# Mutations in a nanobody directed at a thioredoxin-like protein

The starting design is a nanobody (VHH) whose three complementarity-determining regions (CDRs) rest mainly against a helix of the target, a thioredoxin-like fold domain-containing protein from the Terrabacteria group. All structures and binding outcomes described here are computed predictions, not measurements.

Target sequence: MGLFGKKKETIQVGMSAPEVSDARVKILGPGCRKCQALEASVTRALAEMGSAEPIEHVTDYAQIAAYSVMSTPALVIDGAVVSSGTVLDVEEVKTLLRQKLQAPK

Starting nanobody sequence: EVQLVESGGGLVQAGGSLGLSCSASGLIYSILIMGWYRQAPGKQREFVARIVDSGSTRYADTVKGRFTISRDNAKNTVYLQMNSLKPEDTAVYYCSSLDSAFETYWGQGTLVTVSS

The two are predicted to dock like this:
Amino acid sequence: MGLFGKKKETIQVGMSAPEVSDARVKILGPGCRKCQALEASVTRALAEMGSAEPIEHVTDYAQIAAYSVMSTPALVIDGAVVSSGTVLDVEEVKTLLRQKLQAPK
Amino acid sequence: EVQLVESGGGLVQAGGSLGLSCSASGLIYSILIMGWYRQAPGKQREFVARIVDSGSTRYADTVKGRFTISRDNAKNTVYLQMNSLKPEDTAVYYCSSLDSAFETYWGQGTLVTVSS
């Protein structure tokens, strides 16, 4: 019997990424091809800006309706609908992110 | 009371050229993105081109190489040079802008008719 006593390994409760809820950056839409294209643009834009902001996808139609958008996909930054009904490219997203994320929440 | 006014539309033969302009007035906020959209009879409005404040441009695949978007920030004016026009380019062309308060504005449109 050569078991050496071993302390239970303590999982460090460190700062894990929060659940993607109340995110500053949200994409509204049912997950269609256009919604996925918009997410790709937003992901790339955040990376190029050096931002670690998480992206929340809102796919529930009742939650989407609360934003009063005319069409999807839509981009929301800090609660403001900054675009709807189009797939923004990376430079358009960077333009909107630069404007909005420099303001206090 | 922001107003976008398009001009330059008209009748042109296929293969011809036409230049559109759109001037913004009544602005309180700076303009971040300006663009052109078009709507043919019985179709949904579709994207044509846009230009951001840094000067980056993007075009719909159907117009790449034929259309050129540009802007004059001092005049708050966006332009669309349309070359090698085709009958399928026939539409009402709308100017749009997005300001730094994230408000989107639309012009009333200018008709472009390309005859064969």

Numbering is sequential along each chain and follows no antibody scheme. The binder's CDR2 faces an acidic patch formed by target Asp89, in a loop, and Glu91 and Glu92, in the helix. CDR1 touches target Glu92 and Gln99, while CDR3 lies against Leu96, Gln99 and Lys100 of the helix and Val82 of a neighboring strand. Every mutation is in the binder, and each candidate is built on and compared with the incumbent, the best design so far.

## Candidate 1

Methionine goes in place of Arg50 (CDR2), which forms salt bridges with target Asp89 and Glu92, and phenylalanine in place of Leu98 (CDR3), which touches target Leu96. The pair is expected to hurt binding, and the starting design remains the incumbent. The candidate cannot be placed reliably on the target. Lost charge pairing or added bulk could be responsible.

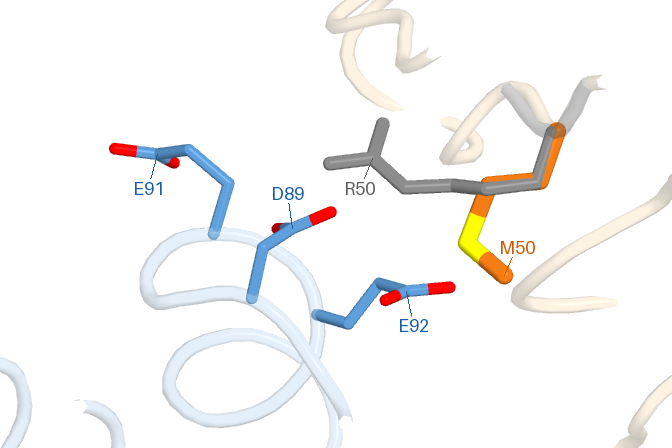
Methionine in place of Arg50, overlaid on the earlier pose near target Asp89, Glu91 and Glu92, with the old side chain gray, the new one orange and target residues blue. Dashes in these pictures mark polar contacts in a single prediction; some don't hold up in repeat predictions, and the text doesn't count them.

## Candidate 2

Two CDR2 residues change: phenylalanine in place of Val52, which touches target Glu92, and arginine in place of Ser56, which touches Glu91. Together they are expected to help, and this candidate becomes the incumbent.

Phe52 extends along the target helix to Thr95 and Leu96, while Arg56 keeps the Glu91 contact and adds a salt bridge to Asp89. Broader nonpolar contact and complementary charge are both plausible contributors.

The pose also shifts. Binder framework residues Arg45 and Phe47 meet target Met70 and Thr86, respectively, and binder Ile33 leaves Glu92. Arg50 gives up its salt bridge to Asp89 and hydrogen-bonds to Thr86.

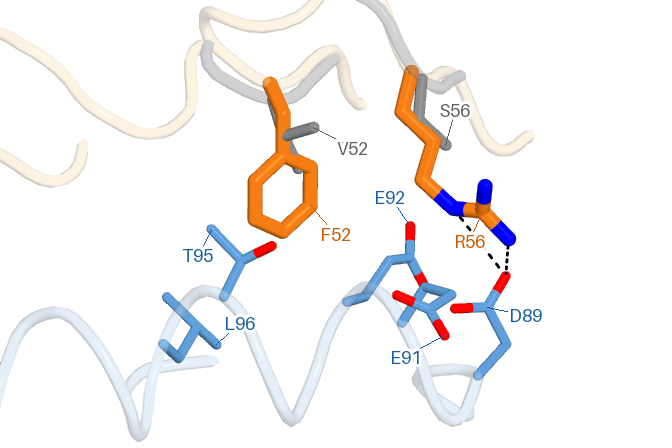
Phenylalanine in place of Val52 and arginine in place of Ser56, with the old binder overlaid on the new pose near target Asp89, Glu91, Glu92, Thr95 and Leu96.

## Candidate 3

This candidate has phenylalanine in place of Leu32 (CDR1), which rests on target Gln99, and lysine in place of Arg58 (CDR2), which now forms salt bridges with Asp89 and Glu92. The combination is expected to hurt considerably, and no dependable pose emerges. Lysine preserves the charge, so side-chain shape at either position may be the cause.

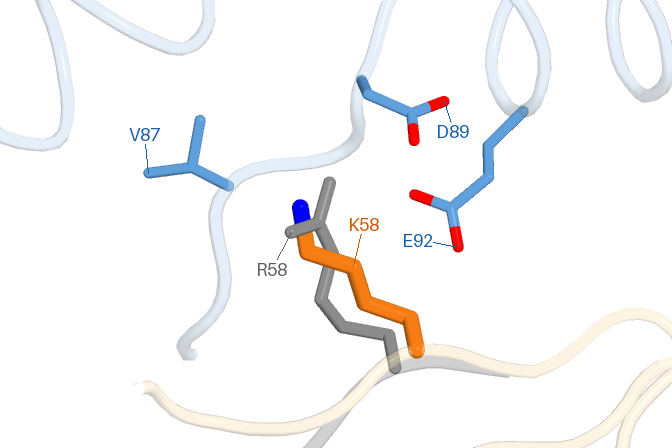
Lysine in place of Arg58, with target Val87, Asp89 and Glu92.

## Candidate 4

Lysine in place of Arg58 is now paired with leucine in place of Phe52, whose ring covers target Glu92, Thr95 and Leu96. These mutations are expected to hurt, and the binder's position becomes uncertain. Leucine may cover the helix less fully, but its effect cannot be separated from that of the lysine.

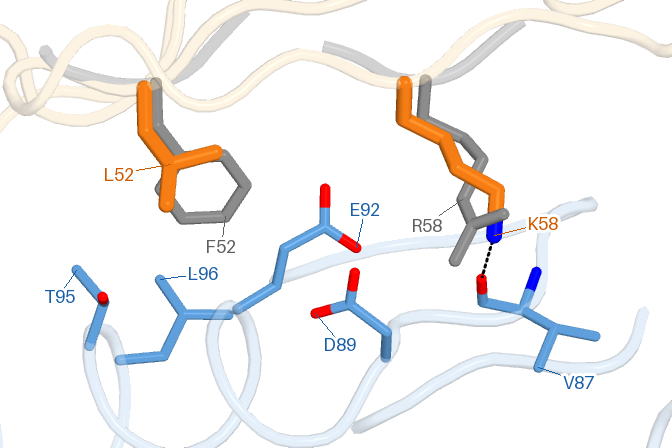
Lysine in place of Arg58 and leucine in place of Phe52, with target Val87, Asp89, Glu92, Thr95 and Leu96.

## Candidate 5

CDR3 receives isoleucine in place of Phe102 and methionine in place of Thr104. Phe102 sits between target strand residues Ile77, Ala80 and Val82 and helix residues Leu96, Gln99 and Lys100, whereas Thr104 only grazes Val81. The changes are expected to hurt badly, leaving no trustworthy pose. Isoleucine may underfill the space the ring occupies, although the methionine could also contribute.

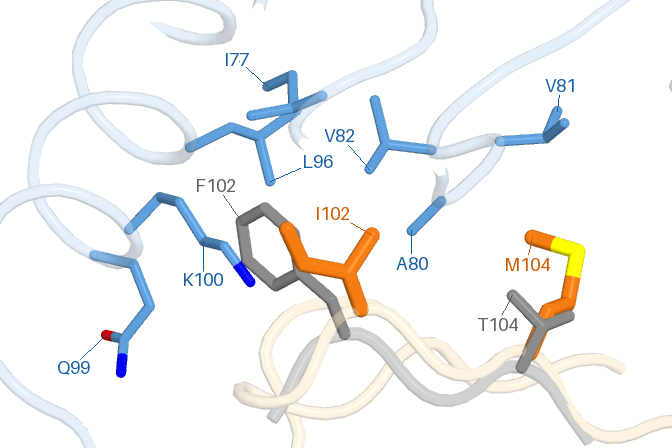
Isoleucine in place of Phe102 and methionine in place of Thr104, overlaid on the earlier pose near target Ile77, Ala80, Val81, Val82, Leu96, Gln99 and Lys100.

## Candidate 6

Glycine in place of Leu32 removes the side chain that touches target Gln99. On its own, this is expected to hurt greatly. The complex is poorly defined, perhaps because CDR1 loses nonpolar contact with the helix and gains flexibility.

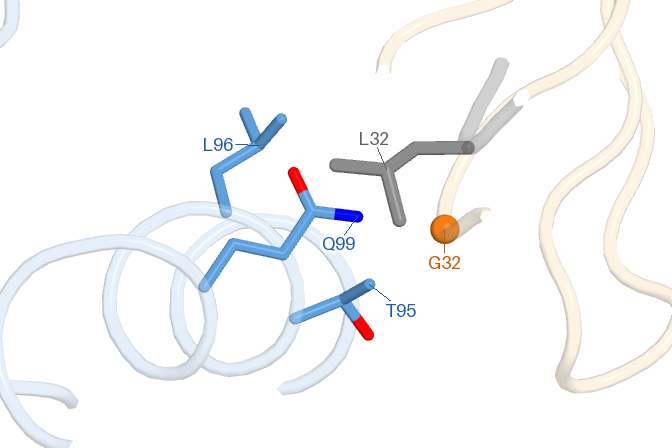
Glycine in place of Leu32, with target Thr95, Leu96 and Gln99.

## Candidate 7

Valine goes in place of Arg50, which in the incumbent hydrogen-bonds to target Thr86 and the Val87 backbone and forms a salt bridge with Glu92. The mutation is expected to hurt severely. No reliable pose is found, plausibly because a short nonpolar side chain can supply none of these interactions.

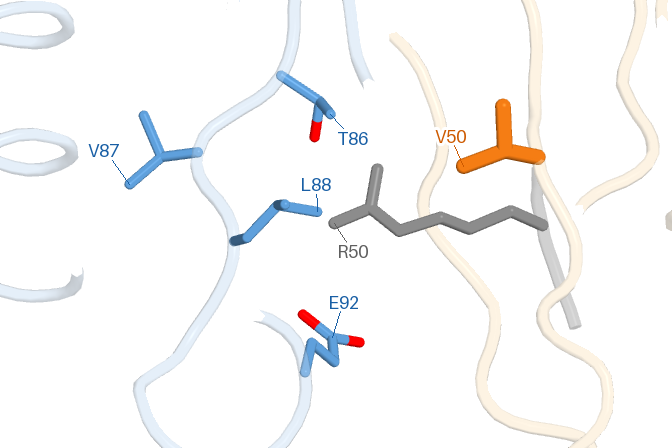
Valine in place of Arg50, with target Thr86, Val87, Leu88 and Glu92.

## Candidate 8

Arg56 pairs with target Asp89 and leans on Glu91. With isoleucine in place of this arginine, the change is expected to hurt substantially, and the docking is unresolved. A hydrocarbon side chain probably suits this acidic patch poorly.

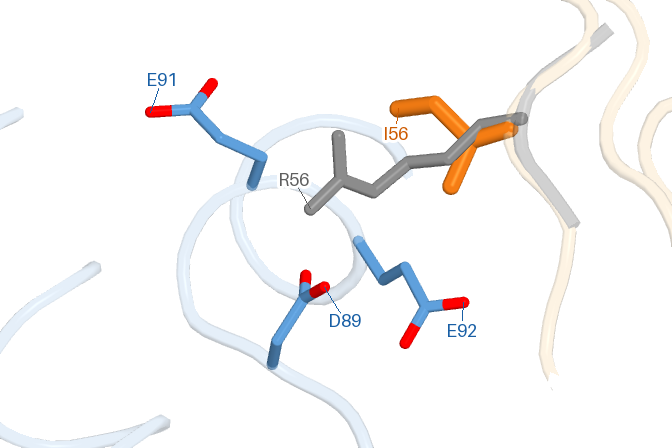
Isoleucine in place of Arg56, overlaid on the earlier pose near target Asp89, Glu91 and Glu92.

## Candidate 9

Tryptophan in place of Arg58 replaces a salt-bridge partner of target Asp89 and Glu92. It is expected to hurt a great deal, and the binder has no well-defined placement. The large, rigid indole may be hard to accommodate beside the target loop.

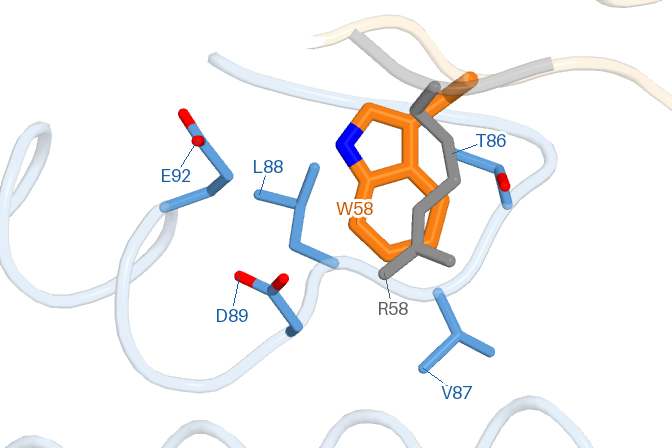
Tryptophan in place of Arg58, with target Thr86, Val87, Leu88, Asp89 and Glu92.

## Candidate 10

Valine in place of Leu32, next to target Gln99, accompanies isoleucine in place of Phe102, between the target's strand and helix. This pairing is expected to hurt heavily, and the pose is uncertain. Both side chains shrink, so either could leave a gap.

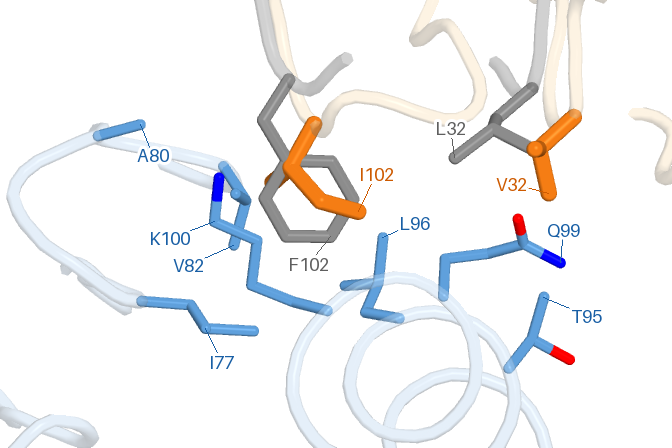
Isoleucine in place of Phe102 and valine in place of Leu32, with target Ile77, Ala80, Val82, Thr95, Leu96, Gln99 and Lys100.

## Candidate 11

Glycine in place of Arg50 removes the side chain linking target Thr86, Val87 and Glu92. This is expected to hurt sharply, with no credible pose. Together with the valine result, it suggests that the position needs arginine's reach and polar end group.

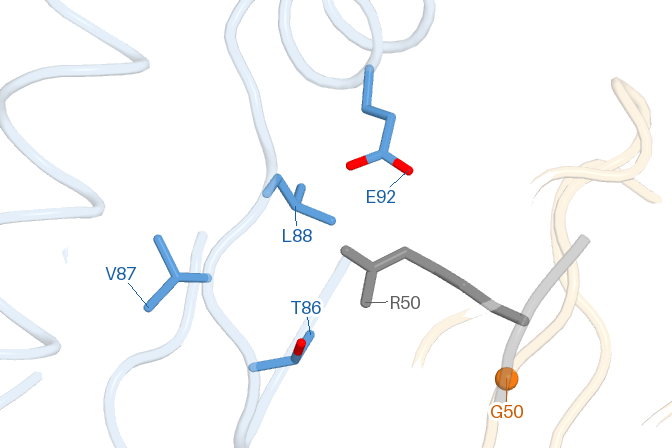
Glycine in place of Arg50, with target Thr86, Val87, Leu88 and Glu92.

## Candidate 12

The mutations are tyrosine in place of Arg50, which spans the target loop and Glu92, and glycine in place of Phe52, which lies along the helix. Jointly they are expected to hurt markedly, and the arrangement of the complex is unclear. Tyrosine can hydrogen-bond but lacks positive charge, while glycine offers no side chain for packing; either may matter.

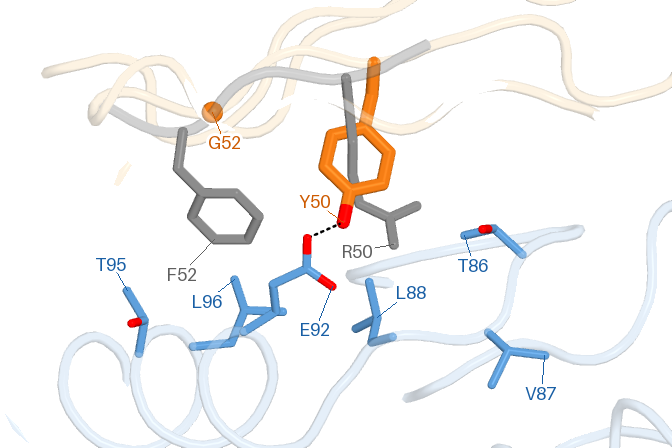
Tyrosine in place of Arg50 and glycine in place of Phe52, with target Thr86, Val87, Leu88, Glu92, Thr95 and Leu96.

## Candidate 13

CDR3 takes leucine in place of Ser100, whose backbone hydrogen-bonds to target Gln99, and valine in place of Phe102, which contacts both strand and helix. The two are expected to hurt greatly, and no convincing pose results. Loss of the ring is a recurring suspect, though never tested alone.

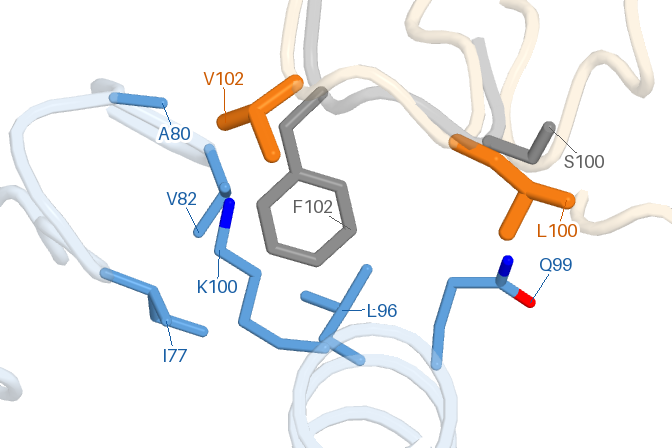
Valine in place of Phe102 and leucine in place of Ser100, overlaid on the earlier pose near target Ile77, Ala80, Val82, Leu96, Gln99 and Lys100.

## Candidate 14

Glycine in place of Arg58 removes that residue's salt bridges to target Asp89 and Glu92. The mutation is expected to help, and it is carried forward in a new incumbent.

Gly58 makes only marginal contact with Glu92, so the contacts do not explain the gain. Binder Arg50 and Arg56 already serve these acidic residues, and removing a long neighbor may relieve crowding. That would also fit the results with tryptophan and, less directly, lysine.

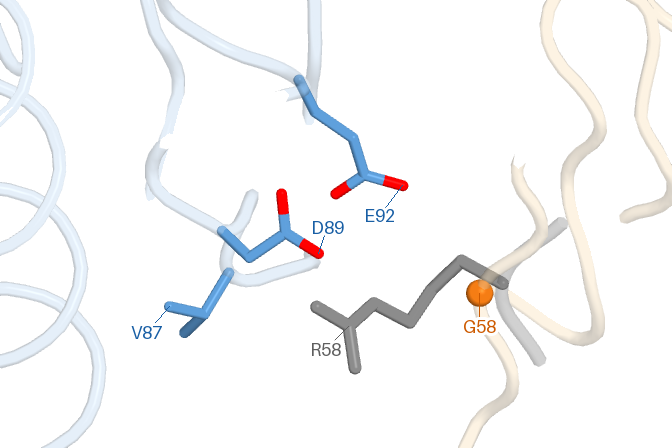
Glycine in place of Arg58, with target Val87, Asp89 and Glu92.

## Candidate 15

Glutamine goes in place of Ser100, which now only brushes target Gln99. The change is expected to make little difference, and the incumbent stays. Gln100 does rest against Gln99, but the added contact may only offset the cost of ordering a flexible side chain.

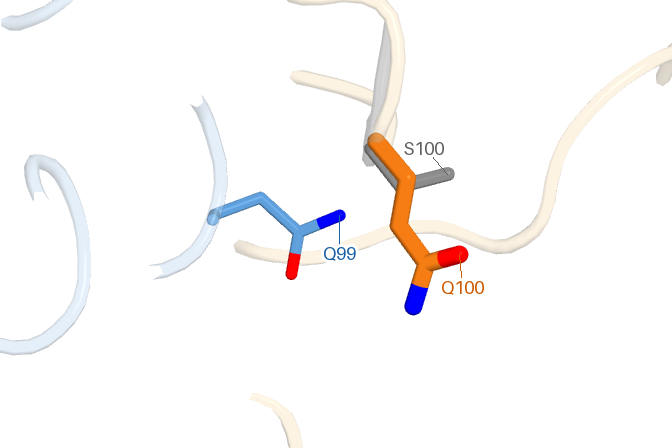
Glutamine in place of Ser100, with target Gln99.

## Candidate 16

Isoleucine in place of Leu32 alters the branching of the side chain touching target Gln99. This is expected to help, and the candidate becomes the incumbent.

Ile32 keeps the Gln99 contact and also reaches Leu96, as does the binder's neighboring Ile33. Size and hydrophobicity are essentially unchanged, so the likely reason is a better fit to the helix.

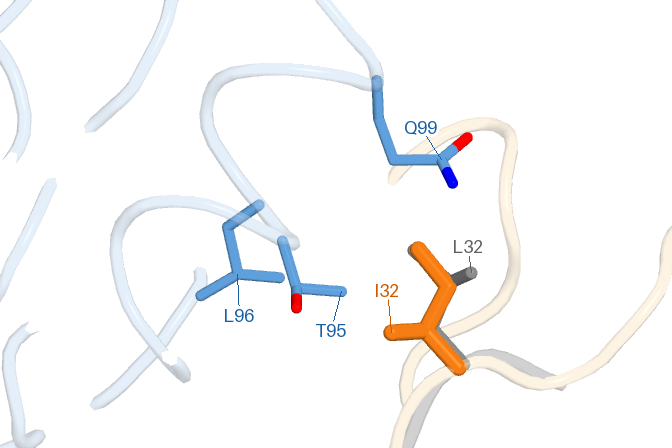
Isoleucine in place of Leu32, with target Thr95, Leu96 and Gln99.

## Final design

Candidate 16 is the best design overall, carrying Ile32, Phe52, Arg56 and Gly58. These mutations together are expected to help greatly relative to the start, although the modelled interface is only moderately certain.

Final nanobody sequence: EVQLVESGGGLVQAGGSLGLSCSASGLIYSIIIMGWYRQAPGKQREFVARIFDSGRTGYADTVKGRFTISRDNAKNTVYLQMNSLKPEDTAVYYCSSLDSAFETYWGQGTLVTVSS

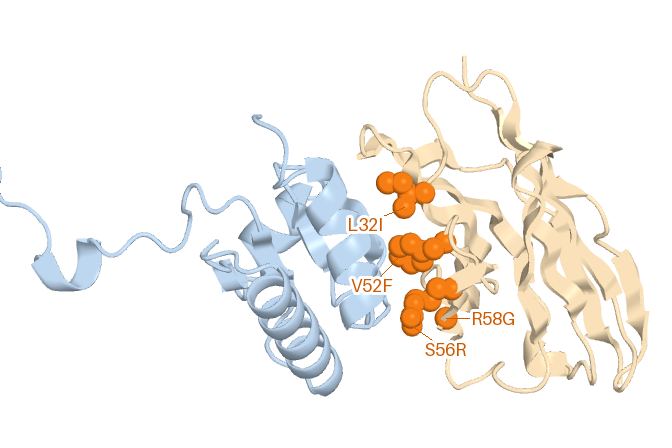
The whole final complex, with the target pale blue, the binder pale orange and side chains that differ from the start as orange spheres.

## What the target asks of a binder

Around target Leu96, the predictions favor well-fitted nonpolar side chains: isoleucine at binder position 32, phenylalanine at 52 along the helix, and phenylalanine at 102 between helix and strand. Support for the two rings comes only from paired mutations. The binder's framework extends the interface, with Arg45 and Trp106 against target Met70, Phe47 against Thr86, and Tyr37 hydrogen-bonded to the Ser84 backbone.

At the acidic patch and adjoining loop, they favor arginine at binder position 50, engaging target Thr86, Val87 and Glu92, and at 56, pairing with Asp89. More positive charge is not always preferred, since glycine does best among the residues tried at 58. Position 100 accepts serine or glutamine.

The predictions argue against uncharged replacements for Arg50 or Arg56, glycine at 32, a bulky residue at 58 and, more tentatively, smaller side chains at 52 and 102.